Side-chain recognition between a nanobody and ChpC

The surface of ChpC covered by this nanobody was a patch of short strands and the loops around them. It offered mostly aliphatic side chains for nonpolar contact, along with stretches of backbone available for hydrogen bonding.

The ChpC sequence was: MNQAVIEQDGMSRNTPANPTPDSLTGLLLPLSDRTLLLPNVAVAELIAYRNPQVAAGLPQWYLGQVAWRDLRLPLLSFEAASSGEQQPVLGSSARVVVINALGGRPHVKFLALLVQGIPRSVRLDANLAGTAAPLVALELAAVDIGGETARIPDLAGLEEKLADAGLI

The starting nanobody was: QVQLVESGGALVQPGGSLRLSCAASGRAVSSLAIRWYRQAPGKEREWVAYIGPEYIFPLYEDSVKGRFTISRDDARNTVYLQMNSLKPEDTAVYYCAAKRSGSRSGKDYWGQGTQVTVSS

Predicted structure:
């Protein structure tokens, strides 16, 4: 007897459904002037800050390259890319967050962001409260979570900014 | 460039339902951050709902939470706003907007809007 492919109403051949998750883990990335919210799966690794390999003539938001595993990654300032202004002052708690790239470019799998501390984990579920806070460049939405307002970043837009500048 | 076309607006009675569509062209909706906005007569445009490519749960403005559902159909390149338990205060022109990333502008792309009227 085959297990009915539609066990309850009988007739389609399926594997049993896995439980659908009703929540996921998010990360709050502390920047110098705002907080970003990312899903945990967007972050490949948190690593210590090390001075990037710099070059002349690069945009203020492009901090240089950092070594990670066998790769050289662009290290970026989200704030500077968003505002068009100076790089943030480097704090004593600075870290680098390696993120998965979203652009689908075969040779661009990761990017690195400068953060000003250790990301904080939060639970996200369907009760996540969006807010009408004004958005600036590279921001997609604002949310109230963890007692603060966080911004959902346009990381695909940040990658396009790199591509338009010829840096990837 | 991204083009957006809204459809599905209609006149409905209080307690009724509508499904709005936002058909995108020029880019896959799976790579866009799509927001629904609405504007009632004499009021400023307000944000209603959000769905983005980053796989965070969809977001809703408090007054529509539990009644409205935003979803994405990648095969049809379309975002939907399912509106249930409609109230007269939901009467507005509804717009979808996409943010296309890019160094040049950070510009939002807007549809033309679709009218929703909730009245007895």
């Amino acid at each position: 007897m085959n297990q009915a492919v539609i066990e309850q109403d009988g007739m389609s051949r399926n594997t049993p459904a896995n439980p659908t998750p009703d929540s996921l883990t998010g990360l709050l990335l502390p920047l110098s002037d705002r907080t970003l919210l990312l899903p945990n799966v967007a972050v490949a690794e948190l690593i210590a800050y090390r001075n990037p390999q710099v070059a002349a003539g690069l945009p203020q938001w492009y901090l240089g390259q950092v070594a990670w595993r066998d790769l050289r990654l662009p290290l970026l300032s989200f704030e500077a890319a968003s505002s068009g202004e100076q790089q943030p002052v480097l704090g004593s708690s600075a870290r680098v967050v390696v993120i998965n790239a979203l652009g689908g470019r075969p040779h661009v799998k990761f990017l690195a962001l400068l953060v000003q501390g250790i990301p904080r984990s939060v639970r996200l579920d369907a009760n996540l409260a969006g807010t009408a806070a004004p958005l600036v460049a590279l921001e997609l939405a604002a949310v109230d979570i963890g007692g603060e307002t966080a911004r959902i970043p346009d990381l695909a837009g940040l990658e396009e900014k790199l591509a338009d500048a010829g840096l990837i | 460039q991204v083009q957006l076309v809204e459809s599905g607006g209609a006149l409905v009675q209080p307690g009724g339902s509508l499904r709005l569509s936002c058909a995108a062209s020029g880019r896959a909706v799976s790579s866009l951050a799509i927001r629904w906005y609405r504007q009632a007569p004499g009021k400023e445009r307000e944000w209603v709902a959000y769905i983005g490519p980053e796989y965070i749960f969809p977001l809703y403005e408090d007054s529509v939470k539990g009644r409205f559902t935003i979803s994405r159909d990648d095969a049809r390149n379309t975002v939907y706003l399912q509106m249930n338990s409609l109230k007269p205060e939901d009467t507005a022109v509804y717009y979808c907007a996409a943010k296309r990333s890019g160094s040049r502008s950070g510009k939002d792309y807007w549809g033309q809007g679709t009218q929703v009227t909730v009245s007895s």

The structures and binding effects described here, however plausible, were computed and not measured. Residues are numbered sequentially along each chain, without an antibody numbering scheme.

At the start, ChpC L140 lay against A33, Y50 and K99 of the binder, and its backbone formed a hydrogen bond with binder R35. In CDR2, I56 met target L37, P39 and I152, while F57 and L59 covered the nearby loops and strand. Framework residues W47 and K65 also reached the target. Each variant was compared with the baseline, meaning the best design up to that point.

With S101→I in CDR3, the binder was predicted to grip ChpC about as well as before. The serine had only grazed target D154, A156, G157 and E160, and the isoleucine was similarly peripheral, near L140 and D154. The backbone of binder G102 gained a hydrogen bond to target D154, while binder I56 and K99 lost contact with target P39 and L140, respectively. Gains and losses apparently balanced, and the starting design remained the baseline.

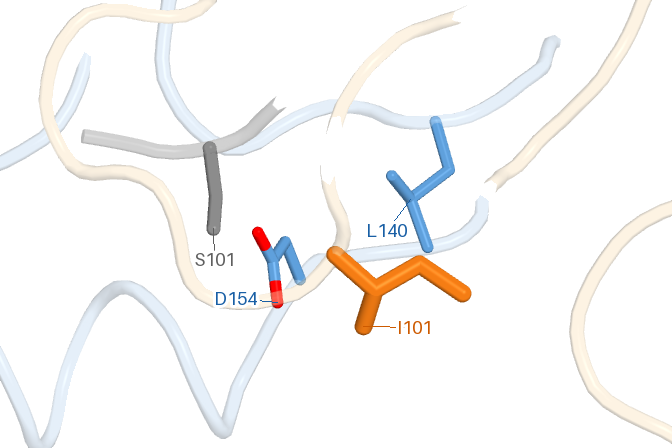
S101→I near target L140 and D154, with the old binder laid onto the new pose, the old side chain in gray, the new one in orange and target residues in blue. Here and below, any dashes link polar atoms that lie close in one sampled model; the discussion ignores those that don't recur across predictions.

Introduced together into the baseline, A33→N and Y55→G produced a large loss in predicted binding. Binder A33 had rested against target L140, and Y55 had lightly touched target L24. The variant could not be placed reliably on ChpC, so its contacts were unknown. A polar amide beside leucine or a more flexible CDR2 could each have been costly, and neither mutation was kept.

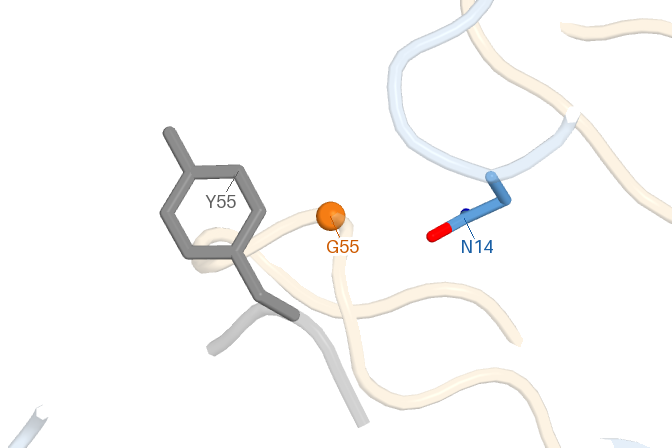
Y55→G, shown with target N14.

The variant carrying F57→Y and S101→N had weaker computed binding than the baseline and was set aside. The phenylalanine had lain against target S23, L24, L124 and D125, whereas the serine made only marginal contact. Burying the added tyrosine hydroxyl may have been unfavorable, but no dependable structure emerged, and the asparagine could also have contributed.

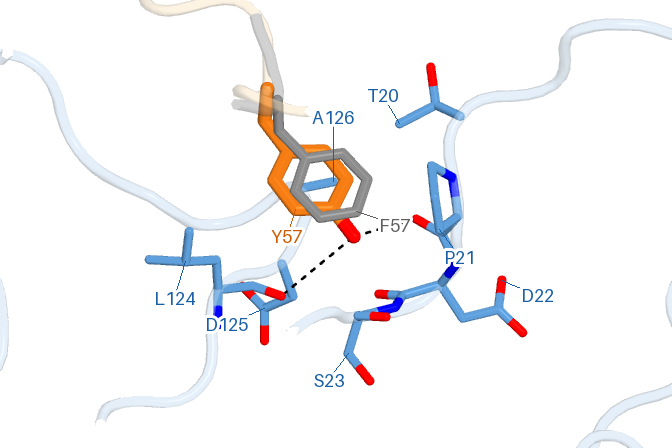
F57→Y, shown with target T20 to S23 and L124 to A126.

In predicted binding, the Y50→M variant was severely impaired, and the tyrosine stayed. Its ring had covered target L140 and A141 at the center of the site. The new complex was too uncertain to interpret, but this lone mutation suggested that a broad, rigid ring suited the strand better than a flexible thioether chain.

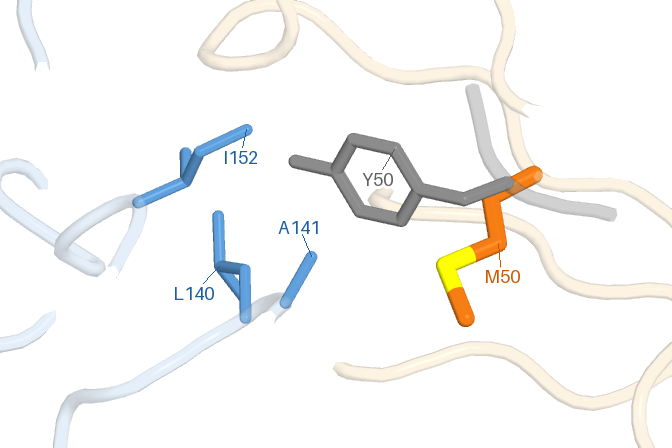
Y50→M, shown with target L140, A141 and I152.

With E54→K and F57→R, the binder was expected to hold the target less well, and the baseline stood. Binder E54 had leaned on target I152, and F57 on the patch around target L24 and L124. Placing positive charges beside these nonpolar groups was a plausible penalty, although the variant gave no trustworthy binding geometry to support that reading.

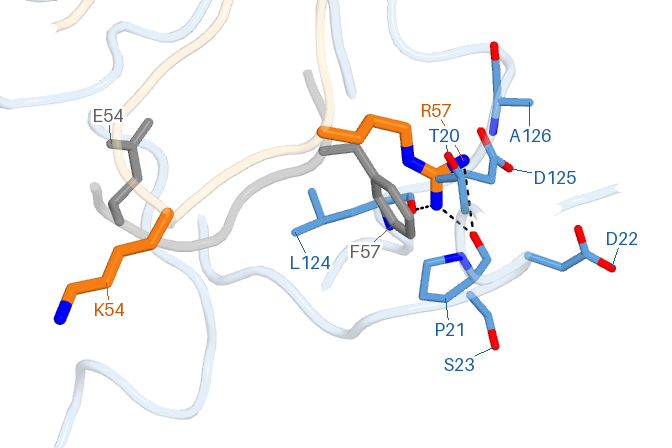
F57→R and E54→K, shown with target T20 to S23 and L124 to A126.

Bringing F57→Y and L59→W into the baseline caused a steep fall in modelled binding, and the pair was dropped. Binder L59 had fitted against target L128 and V143, close to the surface covered by F57. Where the new rings would lie was unresolved. Tryptophan may have been too large for the leucine's place, but its effect could not be separated from that of the tyrosine.

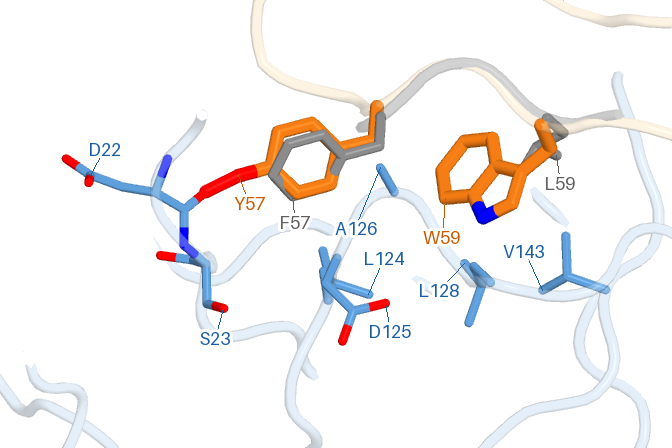
F57→Y and L59→W, shown with target residues including S23, L124, L128 and V143.

For the variant combining E54→L and F57→H, predicted binding was far weaker than that of the baseline, which again stayed in place. Leucine might in principle have suited target I152, while histidine offered a smaller, more polar ring to target L24 and L124. With no reliable model of the complex, the contacts could not explain the loss.

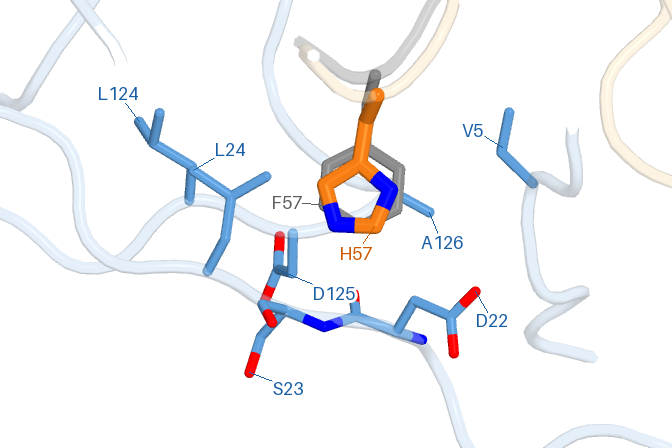
F57→H, shown with target residues including S23, L24, L124 and D125.

Computed binding of the variant with F57→P and K99→R was greatly improved. Proline gave up the contacts of the phenyl ring and only brushed target L124 and D125. Arginine kept the lysine's contact with target L140, reached L135, and formed hydrogen bonds to the backbone of V136 and E139, a role well suited to a guanidinium group with its several donors. Binder R35 and W47 also gained contact with target L135 and A132, respectively, though binder Y50 drew away from L140. The arginine offered the more visible explanation, but proline may have helped by stiffening CDR2. Both mutations passed into the new baseline.

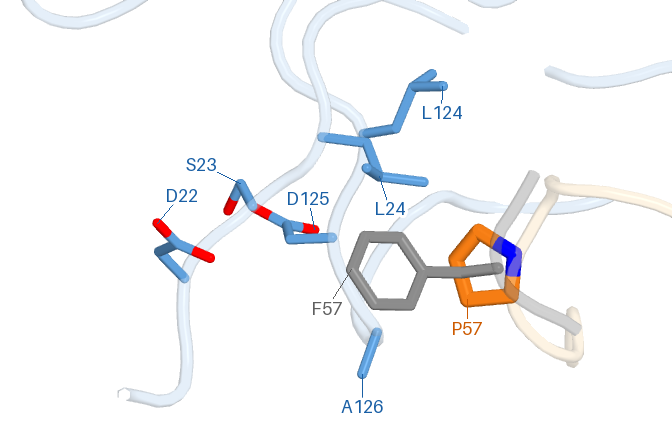
F57→P, shown with target D22 to L24 and L124 to A126.

With A33→V and L59→H, the binder had a poorer predicted grip than this new baseline. Valine still touched target L140, and histidine kept the leucine's contacts with target L128 and G130 but lost V143. Binder R35 and W47 lost their recent gains, while R104 reached target D164. A poorer nonpolar fit at position 59 or crowding at position 33 could have shifted the binder, and neither mutation was retained.

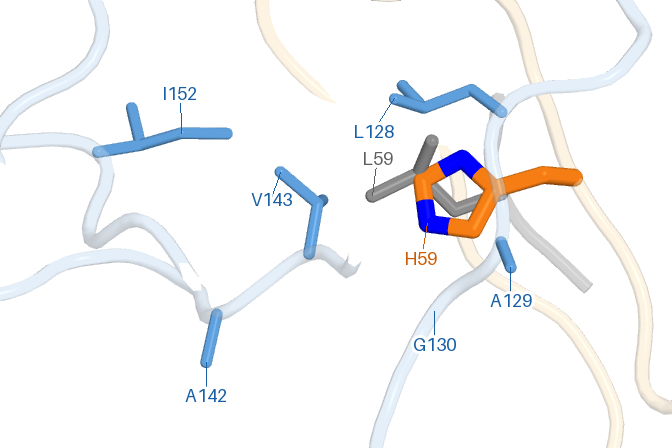
L59→H, shown with target residues including L128, G130 and V143.

Introduced alone, R99→M produced a loss in computed binding. Methionine preserved the contact with target L140, but it did not reach L135 and could not donate hydrogen bonds to the backbone of V136 and E139. Added contacts from binder R35 and Y50 to L140 did not make up the difference. Nonpolar contact thus appeared to be only part of the arginine's contribution, and R99 was kept.

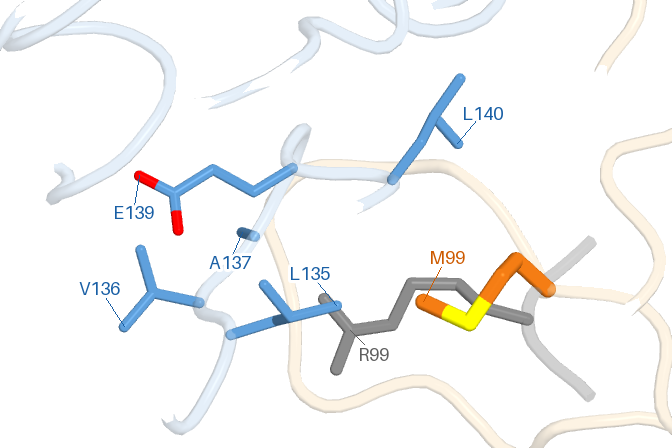
R99→M, shown with target L135, V136, A137, E139 and L140.

The variant with P57→A and S101→G was predicted to bind far more weakly than the baseline and was discarded. The proline had made little contact, while in this baseline the serine formed a hydrogen bond to target D154. No well-defined complex was obtained. Both mutations allowed more backbone motion and one removed a hydroxyl, so looser loops or the missing bond might have been responsible.

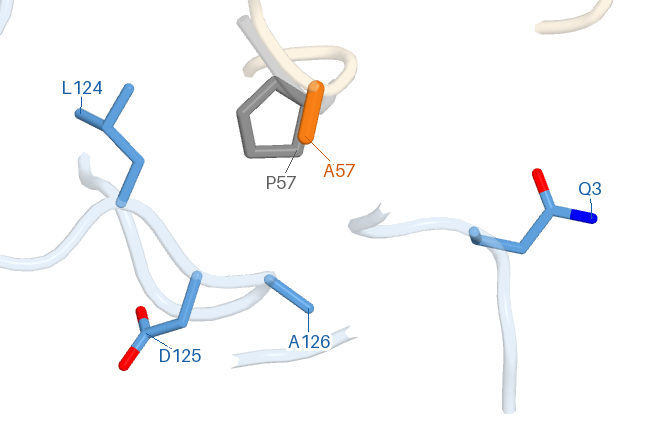
P57→A, shown with target Q3, L124, D125 and A126.

Modelled binding of the variant with Y50→L and G106→A was impaired, and the baseline was unchanged. Leucine maintained the tyrosine's contact with target A141, and alanine, like glycine, stayed at the fringe near target A137. Elsewhere, binder R35, W47 and I56 lost contact with target L135, A132 and L124, respectively. The result agreed with a preference for a ring at position 50, although the alanine could have shared the cost.

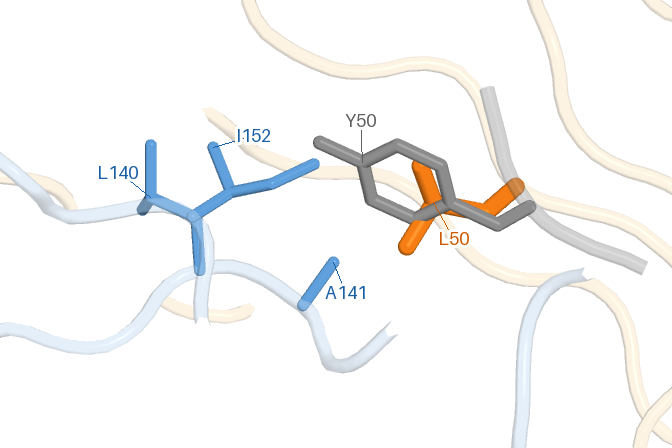
Y50→L, shown with target L140, A141 and I152.

With Y55→P, the binder was predicted to grip ChpC far better. Proline lay against target P39, as the tyrosine had in the baseline, while binder Y50 regained target L140 and binder I56 regained P39. The improvement came even though CDR3 lost its hydrogen bonds to target D154 and a contact with E160. By restricting the backbone, proline probably favored a CDR2 shape that seated its neighbors well. This variant became the baseline.

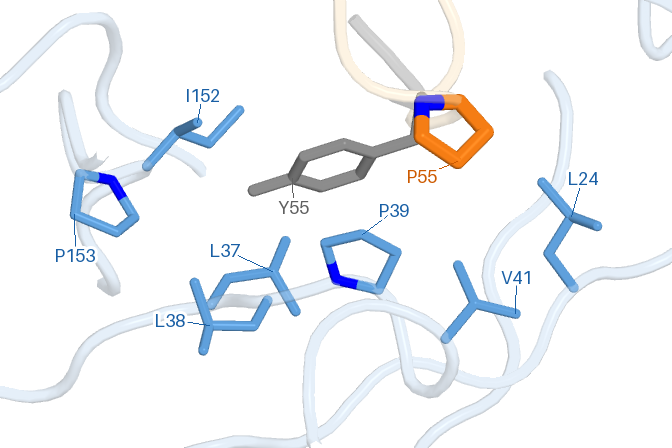
Y55→P, shown with target residues including L24, L37, P39 and I152.

Added to that baseline, I56→V and G102→Y lowered the predicted affinity. Isoleucine had spanned target L37, P39, L124 and I152, whereas valine, shorter by one carbon, reached only I152. The tyrosine lay along target E160, K161 and D164 and formed a hydrogen bond to D164, on a helix the glycine had hardly touched. Either these additions failed to repay the lost nonpolar contact or the tyrosine carried its own cost. The pair was not carried forward.

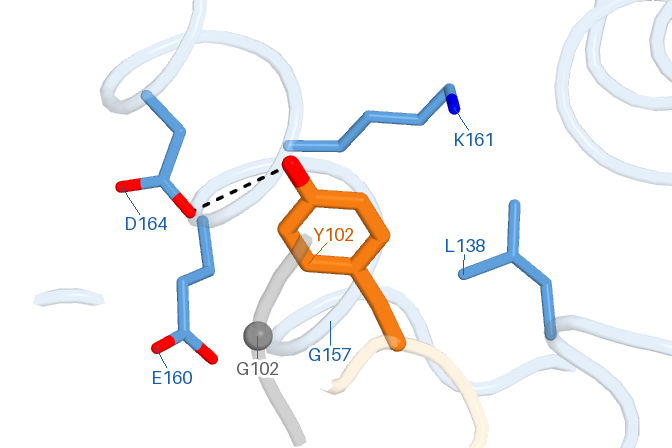
G102→Y near target L138, G157, E160, K161 and D164, with the old binder laid onto the new pose.

The variant combining S101→I and K107→Y had stronger computed binding than the baseline and replaced it. Isoleucine only skimmed target D154 and A156, and neither residue at position 107 made a lasting contact. The gains lay with their neighbors: the backbone of binder G102 formed a hydrogen bond to target D154, and binder R104 settled against target E160 and K161. This suggested an indirect adjustment of CDR3. S101→I had been neutral alone, but in a different background, so neither mutation could be given the credit.

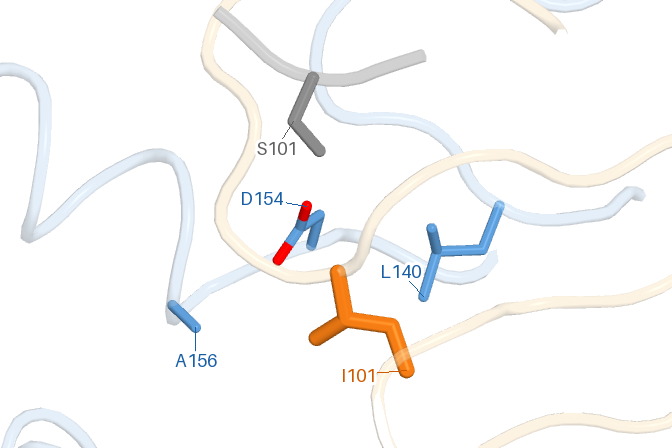
S101→I near target L140, D154 and A156, with the old binder laid onto the new pose.

In predicted binding, the G102→L variant was greatly impaired, and the glycine was retained. Leucine reached target D164, but the backbone hydrogen bond to D154 disappeared. Binder R104 also left target E160 and K161, and binder K65 lost a hydrogen bond to the backbone of target A126. A bulky side chain here probably disturbed the way CDR3 lay against the helix, a reading also compatible with the earlier tyrosine variant.

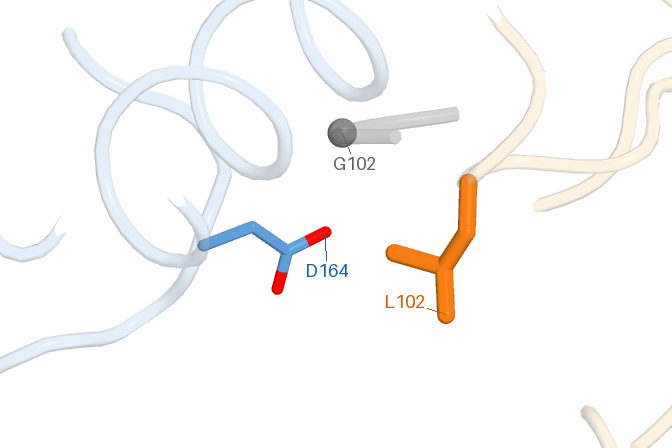
G102→L near target D164, with the old binder laid onto the new pose.

The best design overall carried Y55→P, F57→P, K99→R, S101→I and K107→Y. Its predicted binding was far stronger than that of the start, and its interface was modelled with confidence.

Its sequence was: QVQLVESGGALVQPGGSLRLSCAASGRAVSSLAIRWYRQAPGKEREWVAYIGPEPIPPLYEDSVKGRFTISRDDARNTVYLQMNSLKPEDTAVYYCAARRIGSRSGYDYWGQGTQVTVSS

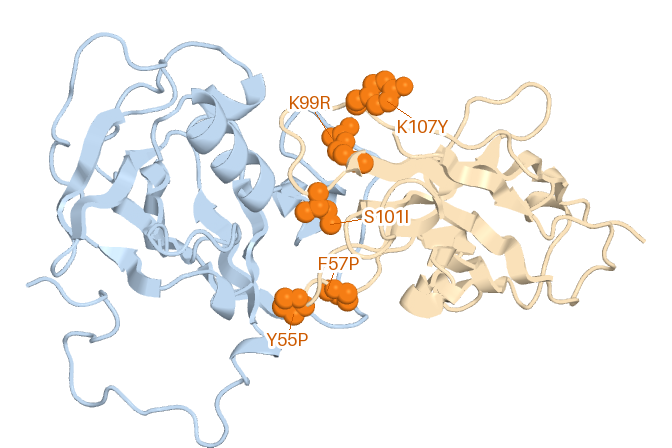
The whole final complex, with ChpC in pale blue, the binder in pale orange and the side chains that differ from the start as orange spheres.

Taken together, the predictions favored a binder that enclosed ChpC L140 and formed hydrogen bonds to the backbone beside it. Single mutations supported tyrosine at binder position 50 over the L140 and A141 strand, arginine at 99 for the backbone of target V136 and E139, proline at 55 against target P39, and glycine at 102 beside target D154. Paired mutations pointed less firmly to a small alanine at 33, proline at 57, and aliphatic isoleucine and leucine at 56 and 59. Binder R35, W47 and K65 completed the interface along the target's loop, and R104 formed a salt bridge with target D164.

The predictions disfavored methionine at binder positions 50 and 99 and bulk at 102. More tentatively, they argued against loosening CDR2, shortening I56, or placing polar or oversized groups against the target's aliphatic patches.